# Fitting a helical minibinder to an F420-dependent oxidoreductase

A binder at this site had to cover hydrophobic side chains interspersed with arginines and aspartates, on a surface of β-strands and loops. Burying the former can pay, but burying a charge without a partner is costly. The target was a TIGR03668 family PPOX class F420-dependent oxidoreductase from the Terrabacteria group, and the binder was a 63-residue design that met it with two helices. All structures and binding effects here were model predictions, and experiments might show otherwise.

Target sequence: MHDARLTAARVARLATVDPDGRPHLVPIVFALDGNTLYSAVDRKPKRSQTLRRIENARARPDVTILVDHYEDEWSRLWWIRVRGRARVLDDGEERERALGLLQEKYPQYRDEPPDGPVLAVDVTEAREWTASATQPTTPGPERIDRS

Starting binder: MSEKERALEAFAEAYTAAIRDALRMNGYDPNDPKNQARIEELVEAHMEEFEAFFNSLDDDDDS

Structure prediction before any mutation:
């Protein structure tokens, strides 16, 4: 998946479901490589939220990511919603490659690289909306990939 | 009717749809009242955190 908006976007929202069936939504930073989205364990003070997203993804790998863009000029708004299957990279060559991509995108990771797992999401479906290209709302169904 | 209100509604709907998708993909019913209440809570919290999160993006690497 290649989209200049996704390459430039800094933050996304990751939706997961925990082992008890409860949904969670957390902000993430990310980098793309082909059809895979990578997010490292964040260095935020809320360690439990970081562990929770990894635990959720191990137990229930079907996840959703929303990349959205908000600014005061409403004609420039957009979002992209991604469905994917998560893999947790505890070590190995793919993890190190993902960290390299994250370090290229986020200078904070160059000074203090993440030392936890990397979440890799293999994208299965994506949908988008842009304010400038669409009259809001044809009252038709949303596009959903059925395959 | 204002463009601002429509845009905020579109984003809230996008967050809602993302959470509903995750539930469905994992075999849960997003229309169960406990899930609907939780979805509303999560969406409201993220709409409130929107500005704070973006403002912290440039300086939130450490310290």

Each step mutated the current lead, initially the starting binder, and was compared with it.

## 1. L23E and R38A

The L23E and R38A mutations sharply reduced predicted affinity. In helix 1, Leu23 had rested against the target's Val17 and Pro23, while Arg38 in helix 2 had hydrogen-bonded to that proline's backbone. The variant could not be placed reliably. A carboxylate on a nonpolar patch and a lost hydrogen bond were both plausible causes.

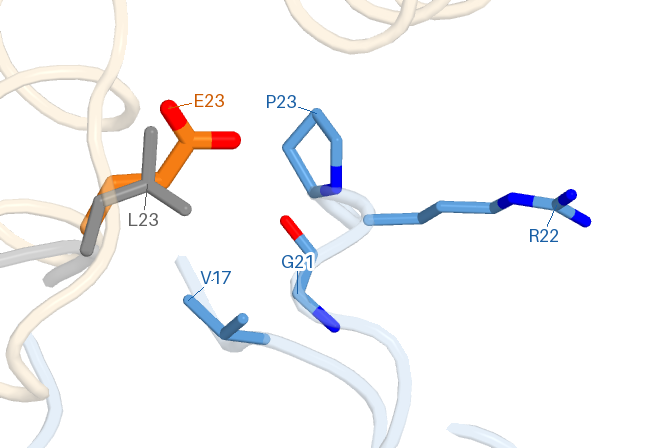
L23E beside target Val17, Gly21, Arg22 and Pro23, with the old side chain gray, the new one orange and target residues blue. These views use one predicted model apiece and draw its polar contacts as dashes; the text counts only contacts that most of the models share.

## 2. A22L and N35D

For A22L with N35D, the computed result was a large loss relative to the current lead. Ala22 in helix 1 had sat against the target's Ala15, with a backbone hydrogen bond to Thr64, whereas Asn35 in helix 2 only grazed the target. No dependable binding mode emerged. Leucine may have crowded a close approach, though the new charge could also have contributed.

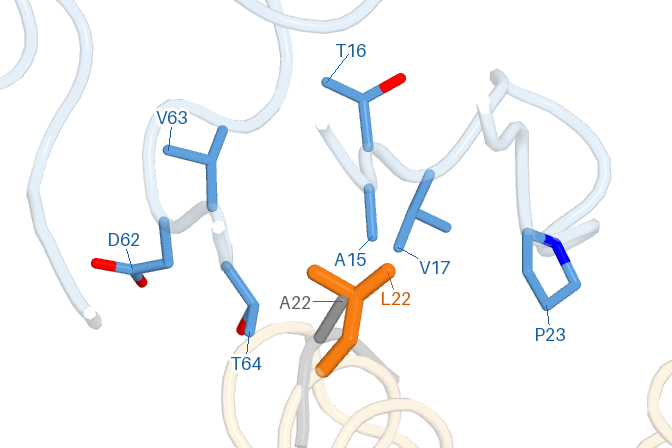
A22L among target Ala15, Thr16, Val17, Pro23 and Asp62 to Thr64.

## 3. F11T and L57W

With F11T and L57W, the variant roughly matched the current lead in predicted binding and was not kept. Phe11 in helix 1 had covered the target's Asp68, His69, Tyr70 and Leu77; threonine only brushed Asp68. In helix 2, tryptophan replaced the peripheral Leu57 and reached the target's Val29 and Tyr106. One change may have offset the other.

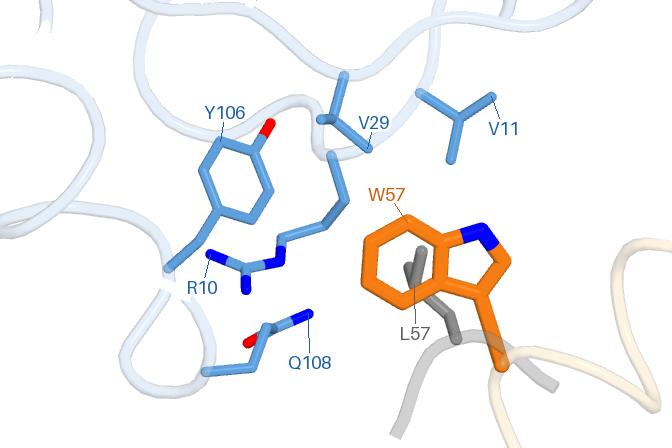
L57W with target Arg10, Val11, Val29, Tyr106 and Gln108.

## 4. N26R and D61N

Bearing N26R and D61N, the binder was predicted to bind much less strongly, and its position became uncertain. Asn26, at the end of helix 1, had fitted against the target's Val17 and Arg60 and hydrogen-bonded to the Asp62 backbone. Asp61, in the binder's tail, had hardly been involved. I suspected the arginine, a long cation introduced beside another.

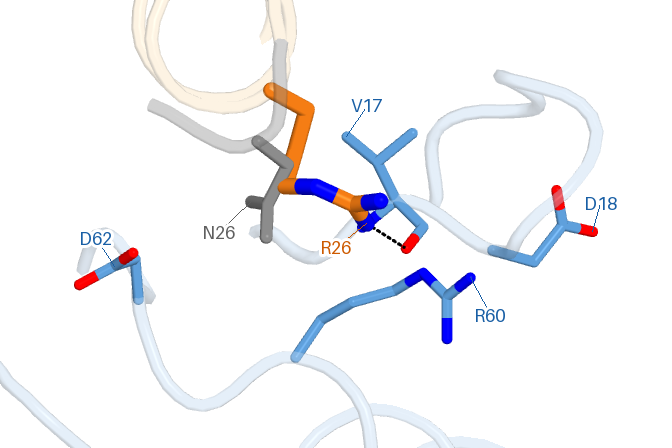
N26R near target Val17, Asp18, Arg60 and Asp62.

## 5. R6M and A10Y

R6M with A10Y was unfavorable for modelled binding. Both lay in helix 1, where position 6 made no lasting contact before or after. Ala10 had skimmed the target's Trp79 and Trp129; tyrosine lay against Trp129 and Pro136, while the binder's His46 lost the target's Val26. These contacts did not clearly explain the decline.

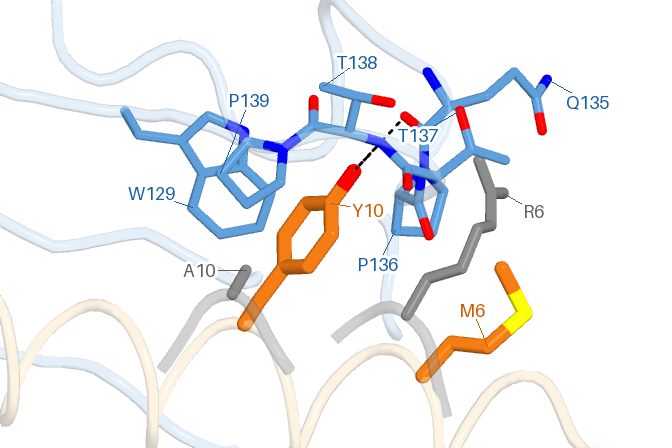
A10Y and R6M with target Trp129 and Gln135 to Pro139.

## 6. A10F, H46N and E48K

With A10F, H46N and E48K applied, predicted binding was enhanced, and this became the current lead. Unlike the earlier tyrosine, Phe10 settled against the target's Leu77, Trp78, Trp79, Thr130 and Ala131, a largely nonpolar setting suited to a plain aromatic ring. In helix 2, Asn46 gave up the histidine's hydrogen bond to the target's Leu25 backbone and made one to Arg13. Position 48 stayed off the interface. The credit could not be apportioned.

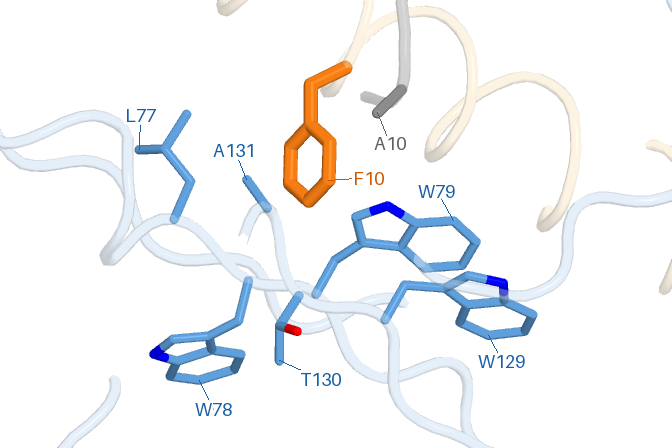
A10F with target Leu77 to Trp79 and Trp129 to Ala131.

## 7. Y15I, I19Y and N26R

Together, Y15I, I19Y and N26R greatly reduced predicted affinity, leaving no trustworthy model of the complex. In helix 1, Tyr15 had hydrogen-bonded to the target's Arg13 and touched Leu25 and Leu66, and Ile19 had lain against Pro23 and Leu25. Shortening one and enlarging the other could have spoiled that fit. Replacing Asn26 with arginine had also accompanied the loss in step 4.

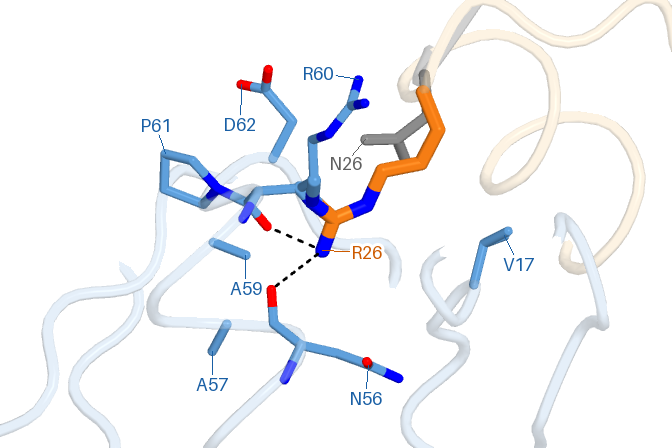
N26R with target Val17, Asn56, Ala57 and Ala59 to Asp62.

## 8. I19M and D21E

For I19M with D21E, the computed result was near parity, so the current lead stayed. Met19 kept isoleucine's contacts with the target's Pro23 and Leu25. Glu21, also in helix 1, preserved the salt bridges to the target's Arg81 and Arg83, though it touched Thr64 without the former hydrogen bond. Conserving each side chain's chemical character apparently sufficed.

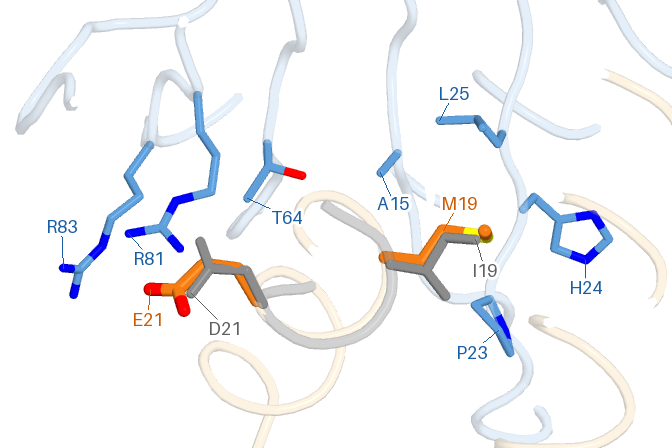
D21E and I19M with target Ala15, Pro23 to Leu25, Thr64, Arg81 and Arg83.

## 9. E3I and F10L

E3I with F10L about equalled the current lead as a predicted binder and was set aside. Near the start of helix 1, Ile3 leaned on the target's Trp74, which glutamate had only approached. Leu10 exchanged phenylalanine's broad contacts for the target's Trp129 alone. Either leucine was adequate there, or gains elsewhere compensated, including a hydrogen bond from the binder's Tyr15 to the target's Asp68.

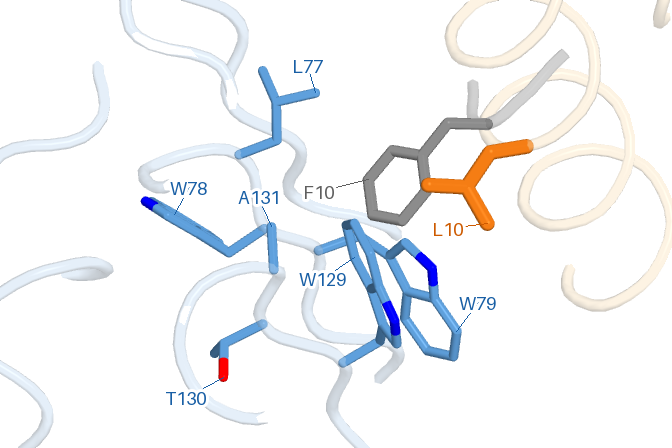
F10L with target Leu77 to Trp79 and Trp129 to Ala131.

## 10. F11L and I19F

Carrying F11L and I19F, the binder was expected to bind far more weakly and found no convincing orientation. Phe11 had covered the target's Asp68 to Tyr70 and Leu77, but threonine had been tolerated there in step 3, albeit alongside L57W. That pointed tentatively to position 19, where both aromatic replacements had now accompanied large losses. A rigid ring may not have fitted against the target's Pro23 and Leu25.

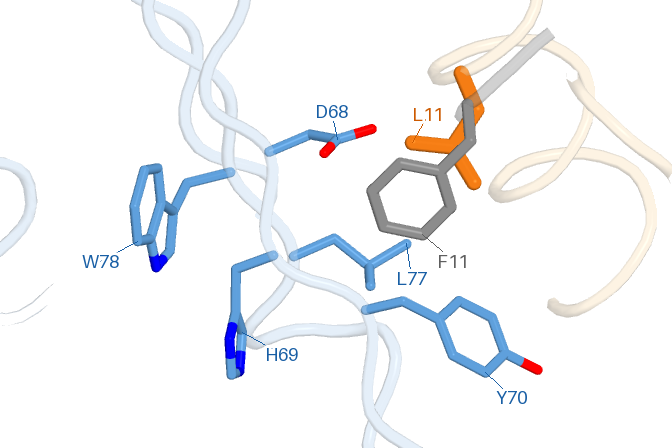
F11L with target Asp68 to Tyr70, Leu77 and Trp78.

## 11. A22F and F50V

A22F with F50V had an unfavorable effect on predicted binding. Phe22 extended beyond the target's Ala15 to Thr16, Val17 and Val63, but the binder shifted and its Asn26 lost the hydrogen bond to the target's Asp62 backbone. Val50 in helix 2 still touched the target's Tyr70, as phenylalanine had. Taken with step 2, this suggested that bulk at position 22 disturbed the seating of helix 1.

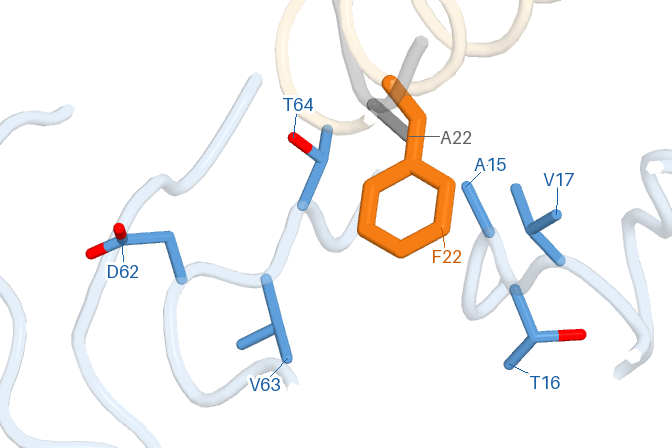
A22F with target Ala15 to Val17 and Asp62 to Thr64.

## 12. F10A and N26H

With F10A and N26H applied, modelled binding fell steeply. Ala10 touched only the target's Trp129, abandoning the surface around Leu77 to Trp79. His26 retained asparagine's contacts with the target's Val17 and Arg60 and its hydrogen bond to the Asp62 backbone. Lost nonpolar bulk was the visible change, but Leu10 had had the same lone partner without a decline, so histidine remained a suspect.

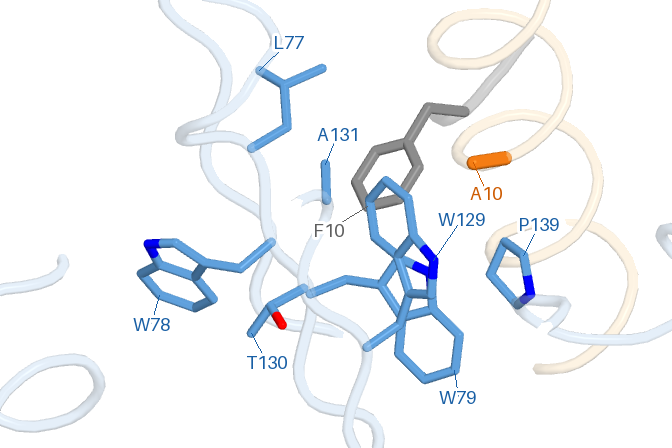
F10A with target Leu77 to Trp79, Trp129 to Ala131 and Pro139.

## 13. A18L and F50H

The A18L and F50H mutations enhanced predicted affinity and were carried forward. Ala18, midway along helix 1, had made only glancing contact. Leucine reached the target's Ala15, Thr64, Ile65, Leu66 and Arg81, with a backbone hydrogen bond to Thr64, apparently filling spare room over the strands. His50 stayed against the target's Tyr70 and added a hydrogen bond to Asp68, which phenylalanine could not offer. Either or both could have helped.

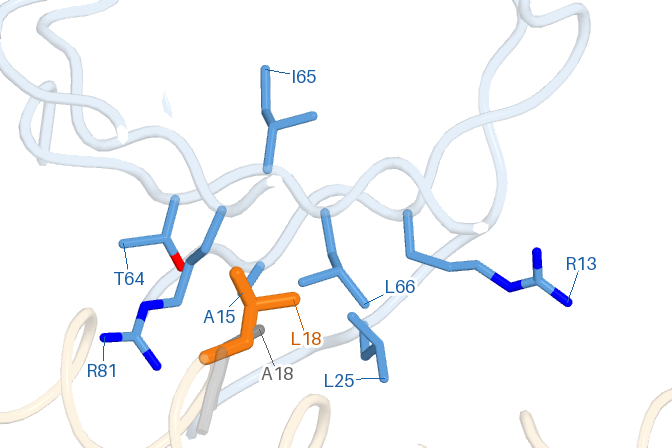
A18L with target Arg13, Ala15, Leu25, Thr64 to Leu66 and Arg81.

## 14. K4E and R6I

For K4E with R6I, the prediction was a loss relative to the current lead. Neither original residue had held a persistent contact; Glu4 now touched the target's Trp74, while Ile6 stayed clear. In helix 2, hydrogen bonds from Asn46 to the target's Arg13 and from His50 to its Asp68 disappeared. Any effect seemed indirect, and the local contacts did not account for it.

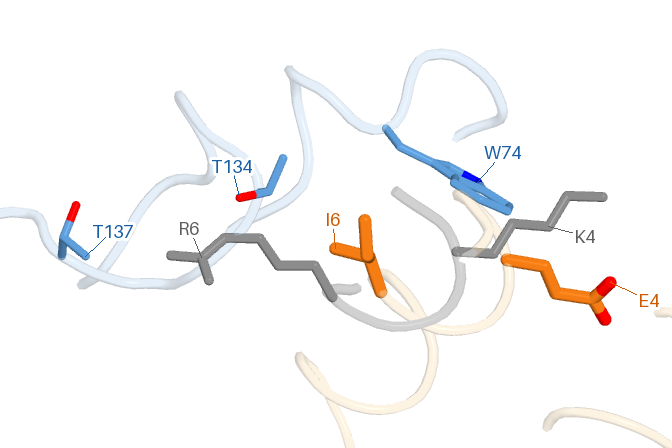
K4E and R6I with target Trp74, Thr134 and Thr137.

## 15. E3H, L23E and F53D

E3H, L23E and F53D left the current lead by far the better predicted binder, and the variant had no reliable placement. Glu3 had been marginal, but Leu23 had covered the target's Val17 and Pro23, and Phe53 in helix 2 had lain along its Tyr70, Glu71 and Asp72. One new carboxylate would have faced a nonpolar patch, as in step 1, and the other an acidic loop. Both were plausible liabilities.

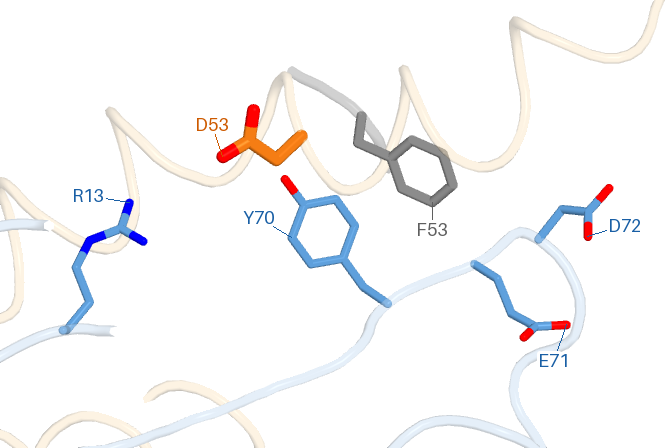
F53D, with the variant overlaid on the earlier design's pose, beside target Arg13 and Tyr70 to Asp72.

## 16. E3K and A14N

Bearing E3K and A14N, the binder was predicted to bind more strongly and became the current lead. Lys3 replaced a largely idle acid, forming a salt bridge with the target's Asp72 and a backbone hydrogen bond with Tyr70. Asn14, further along helix 1, kept alanine's contacts with the target's Leu66 and Trp79 and added a hydrogen bond to Asp68. The binder's Phe10 moved from Trp78 and Trp79 toward the target's Asp68 and His69. Both mutations complemented acidic groups, a likely source of their joint gain.

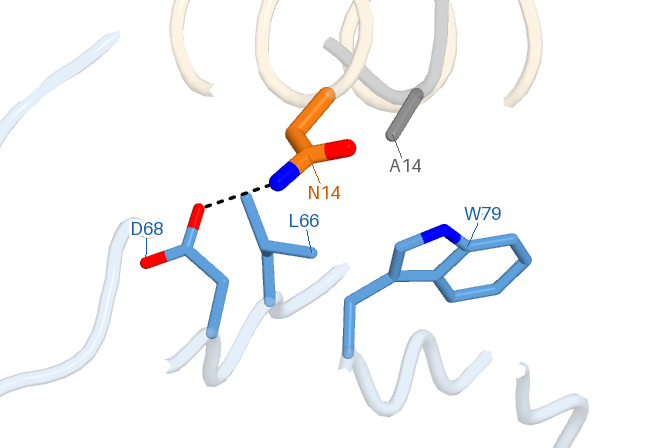
A14N with target Leu66, Asp68 and Trp79.

## 17. Y15F, L18N and L42R

Y15F, L18N and L42R together had little effect on predicted binding and were not adopted. Phe15 kept tyrosine's contacts with the target's Arg13, Leu25 and Leu66, suggesting the hydroxyl was dispensable. Asn18 covered less than leucine but hydrogen-bonded to the target's Thr64 and Arg13 backbone, perhaps in compensation. In helix 2, Arg42 retained the target's Pro23 but lost His24, and the binder's Arg38 lost its hydrogen bond to that proline.

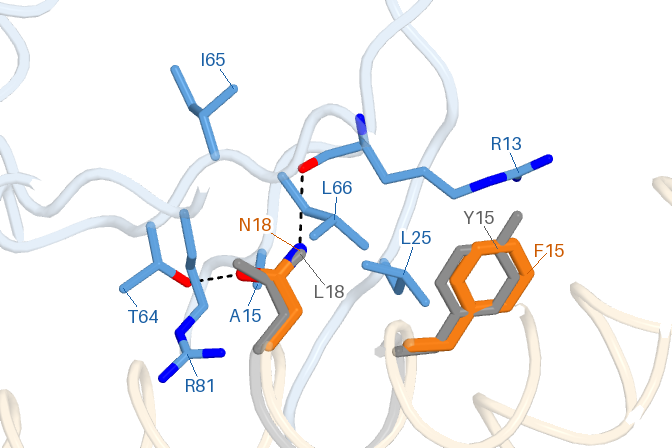
L18N and Y15F with target Arg13, Ala15, Leu25, Thr64 to Leu66 and Arg81.

## What the target wanted from a binder

The best design came from step 16 and carried E3K, A10F, A14N, A18L, H46N, E48K and F50H. It was predicted to bind far better than the start, through a confidently modelled interface.

Final binder: MSKKERALEFFAENYTALIRDALRMNGYDPNDPKNQARIEELVEANMKEHEAFFNSLDDDDDS

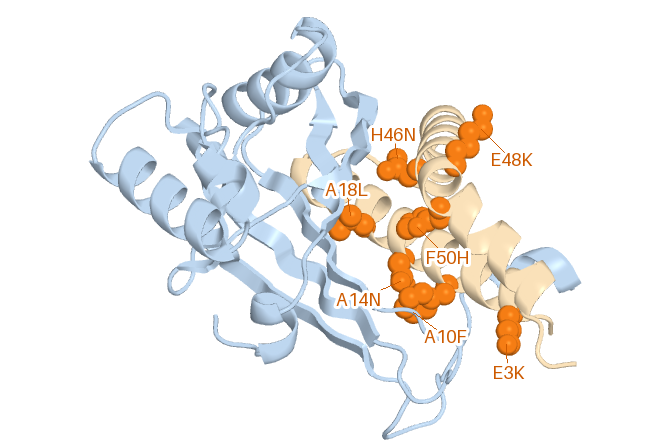
The final complex, with the target pale blue, the binder pale orange and side chains that differ from the start as orange spheres.

Helix 1 carried most of the interface. The predictions favored phenylalanine or perhaps leucine at binder position 10, an aromatic ring at 15, and aliphatic side chains at 19 and 23 over the target's Pro23. Position 18 accepted leucine or a hydrogen-bonding asparagine, whereas 22 did best as alanine and 26 as asparagine.

Around this core, the predictions favored partners for the target's charges: Lys3 for its Asp72, Asn14 for its Asp68, and an acid at 21 for its Arg81 and Arg83. From helix 2, Asn46 and Glu49 engaged the target's Arg13, and Phe53 covered its Tyr70. The binder's Lys48 and His50 made no steady contact in the final model.

The predictions argued against rings at 19, bulk at 22, acids at 23 or 53, and arginine or possibly histidine at 26. Because every step combined mutations, these preferences remained inferences, firmest where the same kind of change had recurred with different partners.